A binder at this site on GrlR, a negative regulator of type III secretion from Rhodospirillales, faced a mixed chemical problem. The target's strands presented greasy side chains and bare glycines alongside charged groups, which are costly to bury without a partner.

Target sequence: MLGSGPPFAPSLVGRPGEMEALYVIHFNDVSSSEMRNGGVIVLETGRVFGGDSGAFYVGSYEISGRRLRAKATVRFHDAEWENVWGDDAREFEVCFDGECAHDNSEIIGKMWRTDKNNVPISVKLIRVADLP

Starting design, a 67-residue minibinder: GRARRYFSSDPEDREIARAAARRLIAYFERRLRERGDGDGDDEEVEEDRYILERMEEILAYLEAEAA

In silico complex, binder last:
């Protein structure tokens, strides 16, 4: 630790935080109660990046206790996929607000678009692996 | 123990992760190829390269764990 204290403060460079990992992301679209759009998310050093079969995501996150809040840009790369909010947008910003389980196995929360702040969707991040 | 390494024992989650990583790698490779070395916004290109490299490292790790 280069002059930094132990992990009693927010995580610092050089050690993964408790929530830094590779996750599989599951979310419902707004037209279905079924969790079906699987993909990956990486949380590392305040960065969020990942994607699913239709889109990719890039952004940042902050942690307070067990709560994770993130903001990311979503860009679709597959013309046949529809966004979960049911309009024509192919690039937009989302916010996520969720809670990490005490055993660090999952983060569960809600995601919504910043330009359509009216229909959140449920999101589950299931921890798959530590990062190399 | 649990604190040393976390890796889901569910084979479906690991397969989902490998498949998604491969798709992301292919997508970012295409984005970088279409921009060329002298074409793009330097910061966007650097971010794309970082993501590609990290996803390649992660996929290699996931493939080694599956072996």
């Amino acid at each position: 630790m280069l002059g930094s204290g132990p992990p009693f403060a927010p995580s610092l460079v050089g050690r993964p935080g408790e929530m830094e990992a590779l996750y599989v992301i599951h979310f419902n679209d707004v037209s279905s109660s079924e969790m079906r759009n699987g993909g990956v998310i990486v949380l590392e050093t305040g960065r969020v990046f990942g994607g699913d079969s239709g889109a990719f995501y890039v952004g940042s996150y902050e942690i307070s206790g067990r709560r994770l809040r993130a903001k990311a840009t979503v860009r679709f790369h597959d013309a046949e996929w529809e966004n979960v909010w049911g309009d024509d947008a192919r690039e937009f910003e989302v916010c996520f607000d969720g809670e990490c389980a005490h055993d660090n196995s999952e983060i569960i929360g809600k995601m919504w678009r910043t330009d359509k702040n009216n229909v959140p969707i449920s999101v589950k991040l299931i921890r798959v692996a530590d990062l190399p | 123990g649990r604190a040393r390494r976390y890796f889901s024992s569910d084979p479906e989650d690991r397969e989902i992760a490998r498949a998604a990583a491969r798709r992301l790698i292919a997508y970012f490779e295409r984005r970088l190829r279409e921009r060329g070395d002298g074409d793009g916004d330097d910061e966007e290109v650097e971010e794309d390269r970082y993501i590609l490299e990290r996803m390649e490292e992660i996929l290699a790790y996931l493939e080694a764990e599956a072996a």

Every structure and binding outcome described here was computed rather than measured. Each mutant was made from, and compared with, the baseline, meaning the best design so far. Substituted residues belong to the binder, and the partners they touch belong to the target.

## Mutant 1

Asparagine went in place of Arg2 and Arg54, and tyrosine in place of Asp13. Arg2 had no steady partner and Asp13 only grazed the target, but Arg54, on helix 2, formed a salt bridge with Glu44, lay against Phe49 and hydrogen-bonded to Pro132's backbone. The mutant was expected to be a far weaker binder. No reliable pose emerged, possibly because the arginine's network was gone.

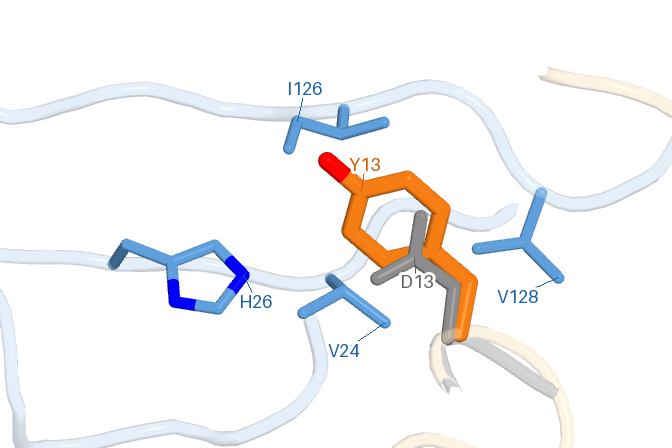
Tyrosine (orange) in place of Asp13 (gray), overlaid on the baseline pose, with target Val24, His26, Ile126 and Val128 in blue. Dashes in these pictures mark polar contacts in a single prediction; some don't hold up in repeat predictions, and the text doesn't count them.

## Mutant 2

Glycine went in place of Phe7, a loop residue touching Ala129, and glutamine in place of both Arg14, which grazed Val128, and the salt-bridging Arg54. A much weaker binder was expected. It could not be placed confidently, and the lost charge at position 54 was again a suspect.

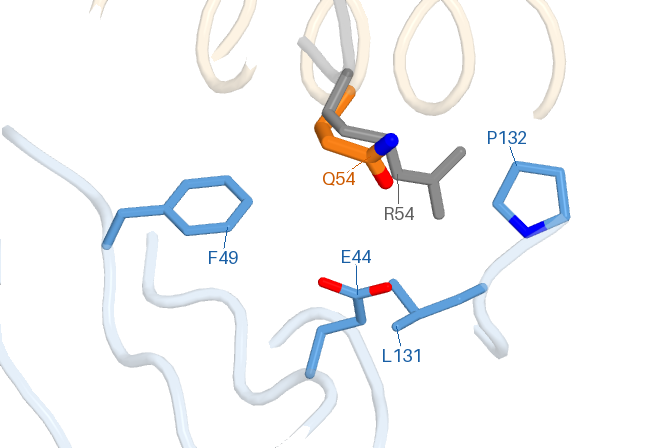
Glutamine in place of Arg54, with target Glu44, Phe49 and Pro132.

## Mutant 3

This mutant had glutamine in place of Arg4 and Ala17, both marginal contacts, and valine in place of Ile58, which nestled among Leu22, Val42, Leu131 and Pro132. Predicted binding fell sharply. Without a trustworthy pose, crowding at 17 and underfilling at 58 remained guesses.

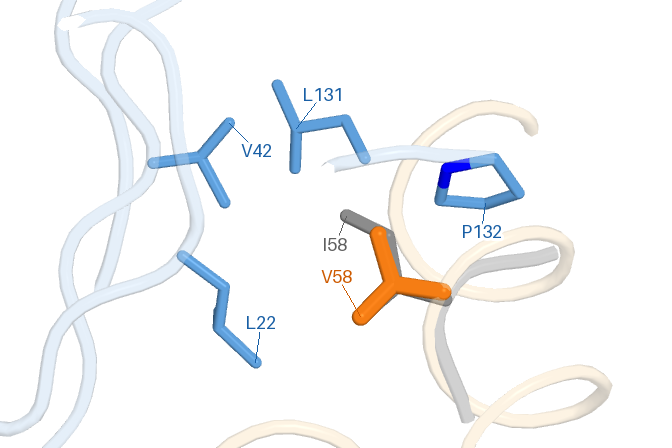
Valine in place of Ile58, overlaid on the baseline pose, with target Leu22, Val42, Leu131 and Pro132.

## Mutant 4

Helix 1 received valine in place of Ala17 and Ala20, both near Val40, and isoleucine in place of Tyr27, which touched Phe56 and His77. The result was expected to be a weaker binder. Both valines met Val40, but binder Ile58 lost Val42 and Leu131, suggesting that added bulk disturbed packing elsewhere.

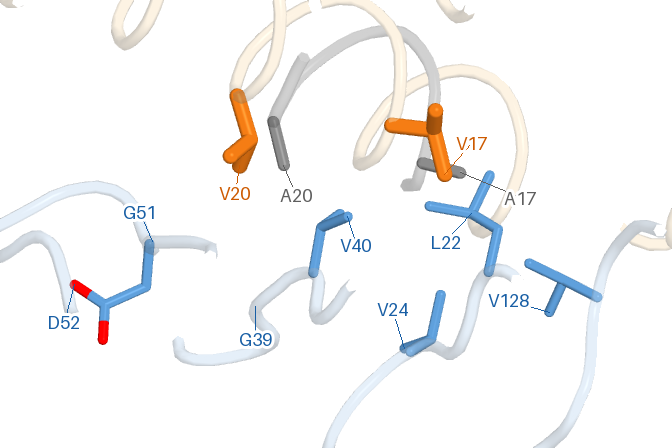
Valines in place of Ala17 and Ala20, with target Leu22, Val40 and Gly51.

## Mutant 5

Proline went in place of Arg2, leucine in place of Asp13, and glutamine in place of Leu24, which covered Gly50 and Gly51. Expected binding stayed about the same. Leu13 reached Val24, Ile126 and Val128, and Gln24 hydrogen-bonded to Asp52's backbone, yet these contacts brought no net gain.

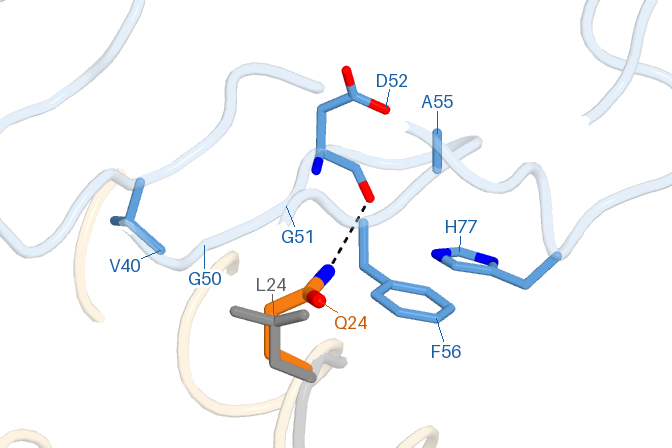
Glutamine in place of Leu24, with target Gly50, Gly51 and Asp52.

## Mutant 6

Valine went in place of Phe7, glutamate in place of Ile16, and glycine in place of Ala20. Ile16 had touched Val24 and Gly38, and Ala20 had touched Gly39 and Val40. Expected to be a stronger binder, this mutant became the baseline. Val7 spanned Arg127 to Ala129, Glu16 hydrogen-bonded to His26, and Gly20 just brushed Val40. The new bond or the extra room may have helped, though no substitution was tested alone.

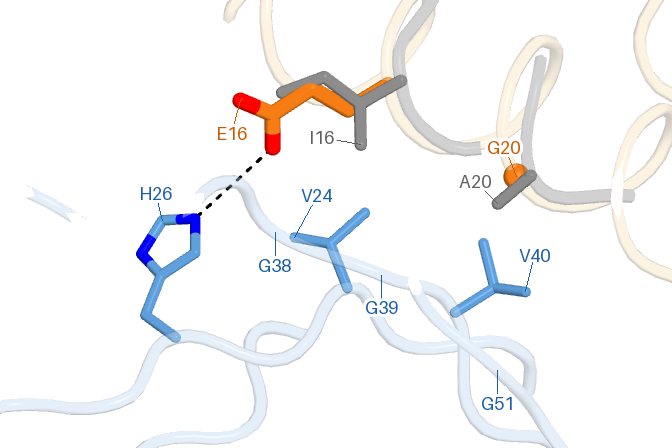
Glutamate in place of Ile16 and glycine in place of Ala20, with target Val24, His26 and Val40.

## Mutant 7

Leucine went in place of Ala17 and asparagine in place of Gly20, both beside Val40, with tyrosine in place of Arg23, which touched Ser53. The prediction was a far weaker binder. Leu17 and Asn20 pressed on Val40 while the binder's loop lost contacts, again suggesting too little room for bulk.

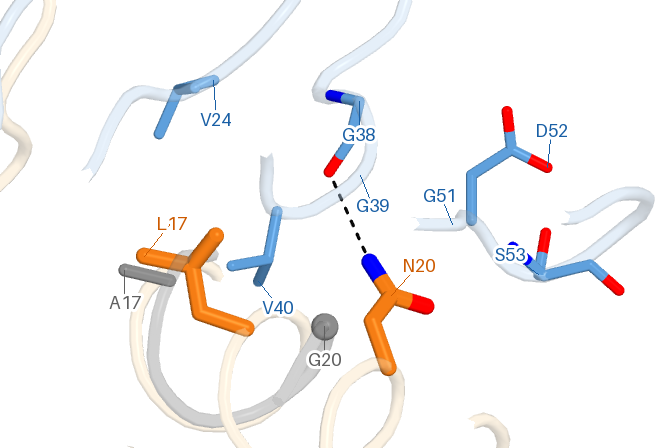
Leucine in place of Ala17 and asparagine in place of Gly20, with target Val24, Val40 and Asp52.

## Mutant 8

Histidine went in place of Arg2, glutamate in place of Ile58, and methionine in place of Leu62, which shared target Leu22 with Ile58. Binding was expected to weaken. Met62 added Ala129, but Glu58 lost Val42 and Pro132; a carboxylate probably suited this greasy patch poorly.

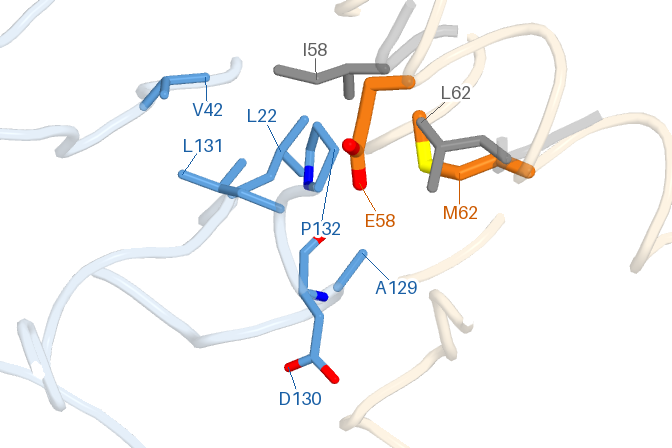
Glutamate in place of Ile58 and methionine in place of Leu62, with target Leu22, Val42 and Ala129.

## Mutant 9

Glycine stood in place of Ser8, whose backbone bonded to Arg127's, valine in place of Ala21, near Val40, and threonine in place of Ile58. This was expected to be a much weaker binder. Val21 gained packing, but Gly8 disengaged and Thr58 only skimmed its patch, so two attachment points may have loosened.

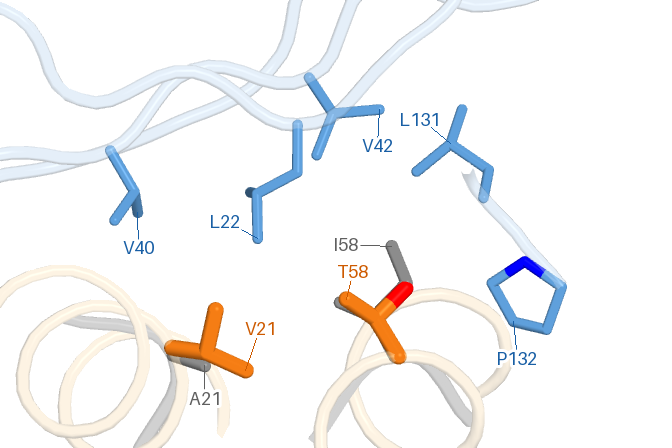
Threonine in place of Ile58 and valine in place of Ala21, with target Leu22, Val40 and Leu131.

## Mutant 10

Threonine in place of Ile58 came with methionine in place of Arg2 and tyrosine in place of Arg31, which touched Phe56 near the like-charged Arg75. Far weaker binding was predicted. Tyr31 reached Phe49, Phe56 and Val58, but Thr58 kept only Leu22, probably being too small and polar for the patch.

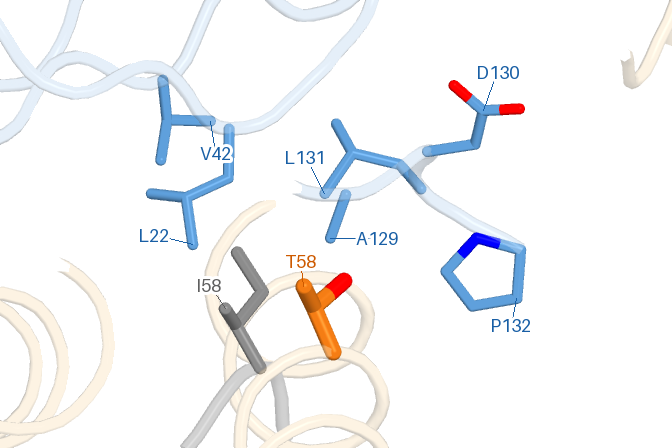
Threonine in place of Ile58, with target Leu22, Val42, Leu131 and Pro132.

## Mutant 11

Aspartate went in place of Glu16, isoleucine in place of Tyr50, and glutamate in place of Tyr61. The first two had hydrogen-bonded to His26 and Glu44 respectively, while Tyr61 touched Pro132. A weaker binder was expected. Glu61 kept Pro132, but both hydrogen bonds vanished, a plausible cause.

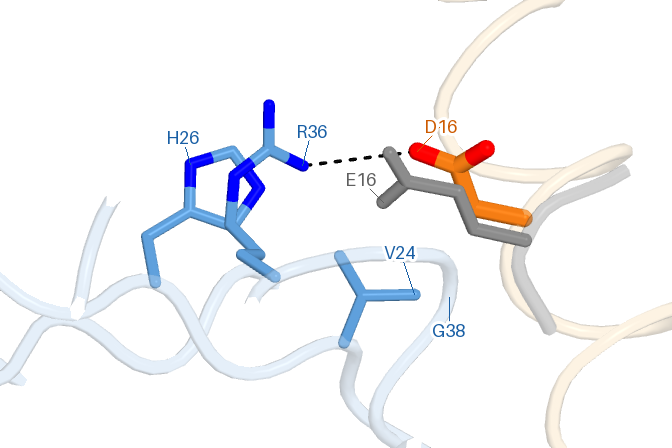
Aspartate in place of Glu16, with target His26 and Gly38.

## Mutant 12

Leucine went in place of Asp13, valine in place of Tyr27, and tyrosine in place of Phe28, which had touched Val24, His77 and Phe56 respectively. The mutant was expected to be a stronger binder and became the baseline. Leu13 covered Val24, Ile126 and Val128, Val27 met Phe56 and His77, and Tyr28 kept Phe56. Leucine matched its nonpolar neighbors, but mutant 5 had carried it without benefit, so the accompanying residues probably mattered.

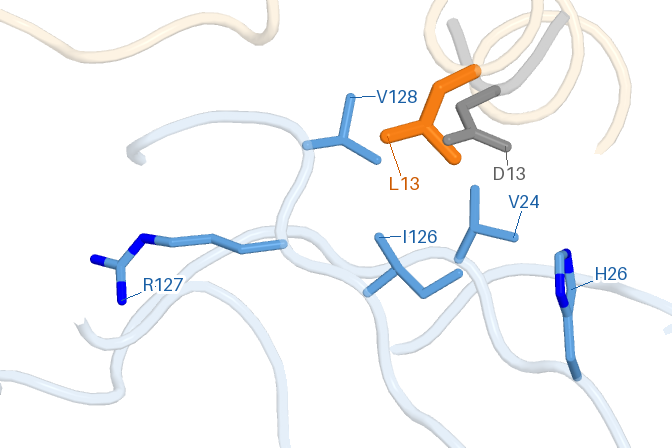
Leucine in place of Asp13, with target Val24, Ile126 and Val128.

## Mutant 13

Lysine went in place of Tyr6, serine in place of Ala21, and methionine in place of Tyr61. Tyr6 had lain along Arg127 to Ala129 and hydrogen-bonded to Asp130. Predicted binding hardly changed. Lys6 moved to Asp103 and Ser105, and Met61 touched Asp130 and Pro132. The binder's loop seemed able to rearrange at little cost.

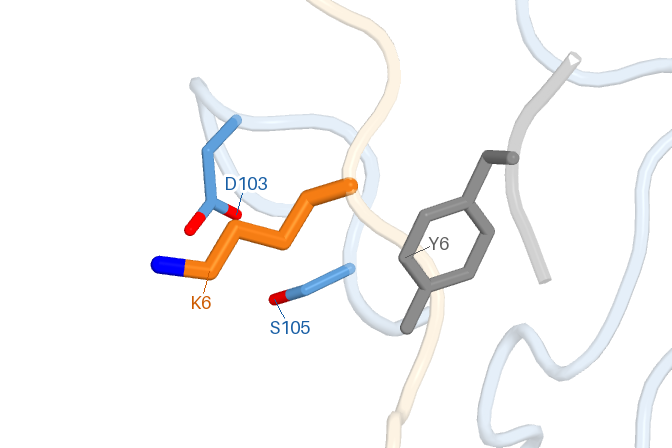
Lysine in place of Tyr6, with the baseline overlaid on the new pose beside target Asp103 and Ser105.

## Mutant 14

Lysine in place of Tyr6 came with alanine in place of Arg5, which touched Asp130 and Pro132, and methionine in place of Leu24, over Gly50. A comparable binder was expected. Ala5 lost contact, Lys6 kept a backbone bond to Asp130, and Met24 added Gly51 and Phe56, so gains may have offset losses.

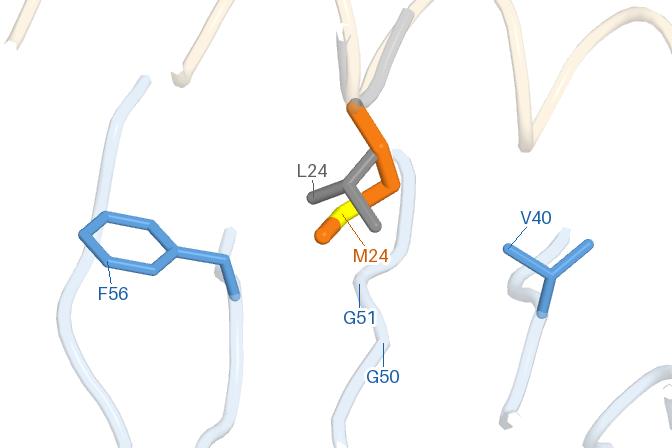
Methionine in place of Leu24, with target Gly50, Gly51 and Phe56.

## Mutant 15

Serine went in place of Leu24, threonine in place of Tyr50, which leaned on Arg47, and leucine in place of Arg54, Glu44's partner. Expected binding dropped steeply. Ser24 bonded to Gly51's backbone, Thr50 lost contact, and Leu54 retained only Phe49. Nonpolar packing apparently could not replace arginine's polar bonds.

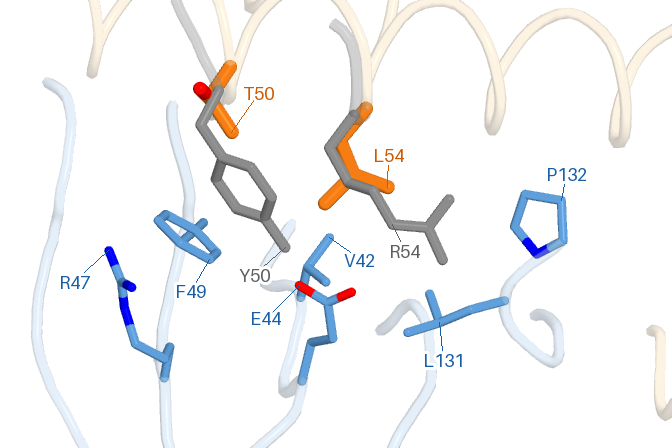
Leucine in place of Arg54 and threonine in place of Tyr50, with target Glu44, Arg47 and Phe49.

## Mutant 16

Alanine went in place of the lightly engaged Val7, and lysine in place of Leu13 and Leu62, which covered the patches around Val24 and Leu22. The mutant was expected to be a far weaker binder. Lys13 lost Val24 and Val128, and Lys62 traded Leu22 for Ala129, probably because charge suited neither patch.

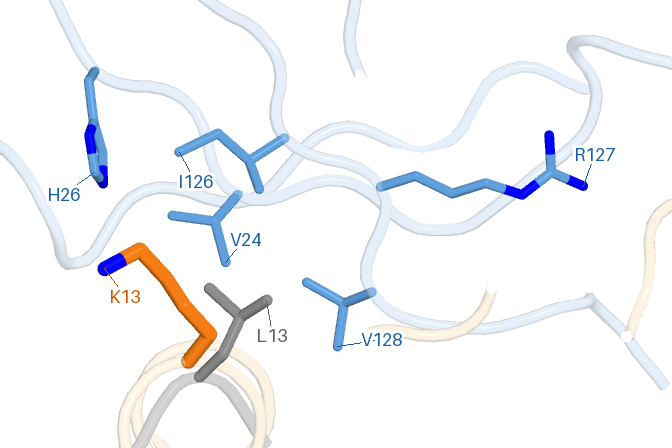
Lysine in place of Leu13, with target Val24, His26, Ile126 and Val128.

## Mutant 17

Methionine went in place of Ala21, leucine in place of Arg30, which grazed His77, and glutamate in place of Arg31, near Arg75. The prediction was a weaker binder, despite removal of the like-charge pairing. Glu31 kept Phe56 and Met21 met Val40, but binder Ile58 lost Leu22, perhaps through crowding at 21.

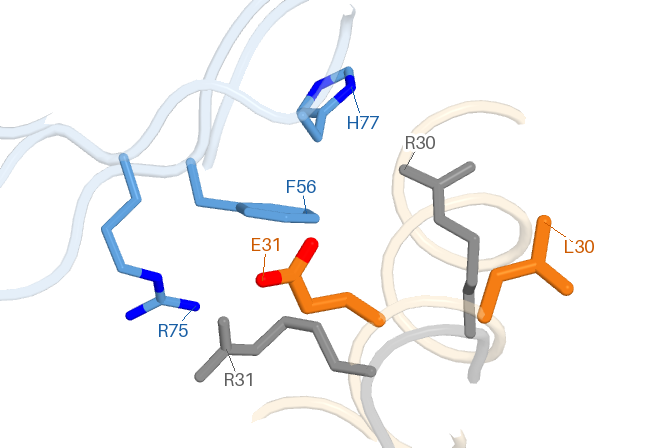
Glutamate in place of Arg31 and leucine in place of Arg30, with target Phe56, Arg75 and His77.

## Mutant 18

Isoleucine went in place of Val7, glutamate in place of Arg30, and phenylalanine in place of Glu47, all at positions of only faint contact. Neither stronger nor weaker binding was expected. Ile7 met Ala129, while Phe47 took over Arg47 and Val58 from binder Tyr50 and Ile51, apparently just redistributing the packing.

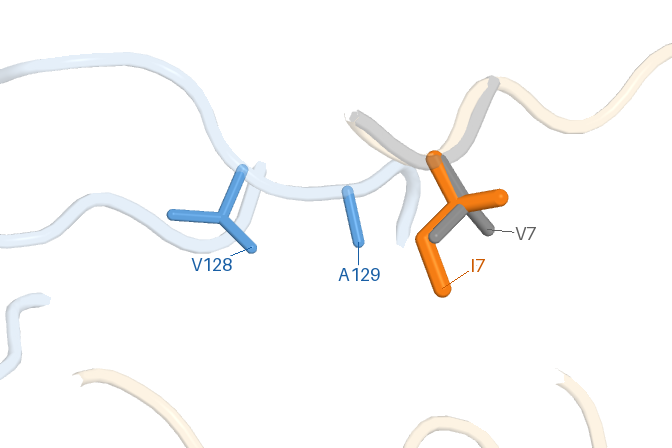
Isoleucine in place of Val7, with target Val128 and Ala129.

## What the predictions favor

Mutant 12 was the best design, expected to be a far stronger binder than the start. It carried Val7, Glu16 and Gly20 from mutant 6, plus Leu13, Val27 and Tyr28.

Final sequence: GRARRYVSSDPELREEARAGARRLIAVYERRLRERGDGDGDDEEVEEDRYILERMEEILAYLEAEAA

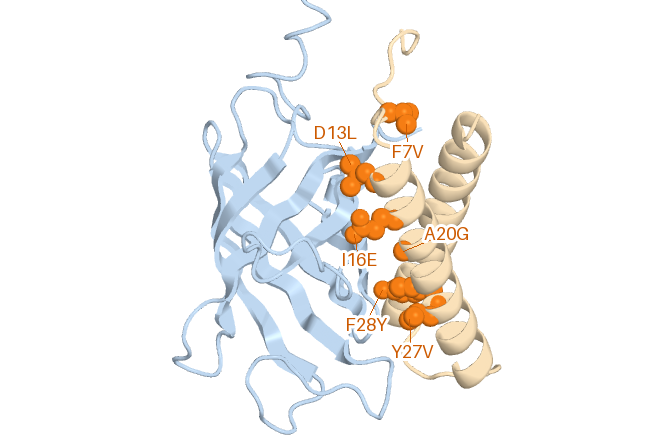
The final complex, with the target pale blue, the binder pale orange and the changed side chains as orange spheres.

Because substitutions came in groups, the lessons for single positions are inferences. On helix 2, the predictions favor arginine at 54 against target Glu44, isoleucine at 58 and a nonpolar residue at 62 over target Leu22. On helix 1, they favor leucine at 13, glutamate at 16 to reach target His26, small residues at 17, 20 and 21, and valine and tyrosine at 27 and 28 against target Phe56. The binder's loop tolerated more variety, provided it stayed in contact. The changes to avoid are removing Arg54, shrinking Ile58, introducing charge on the greasy patches, and adding bulk over target Val40.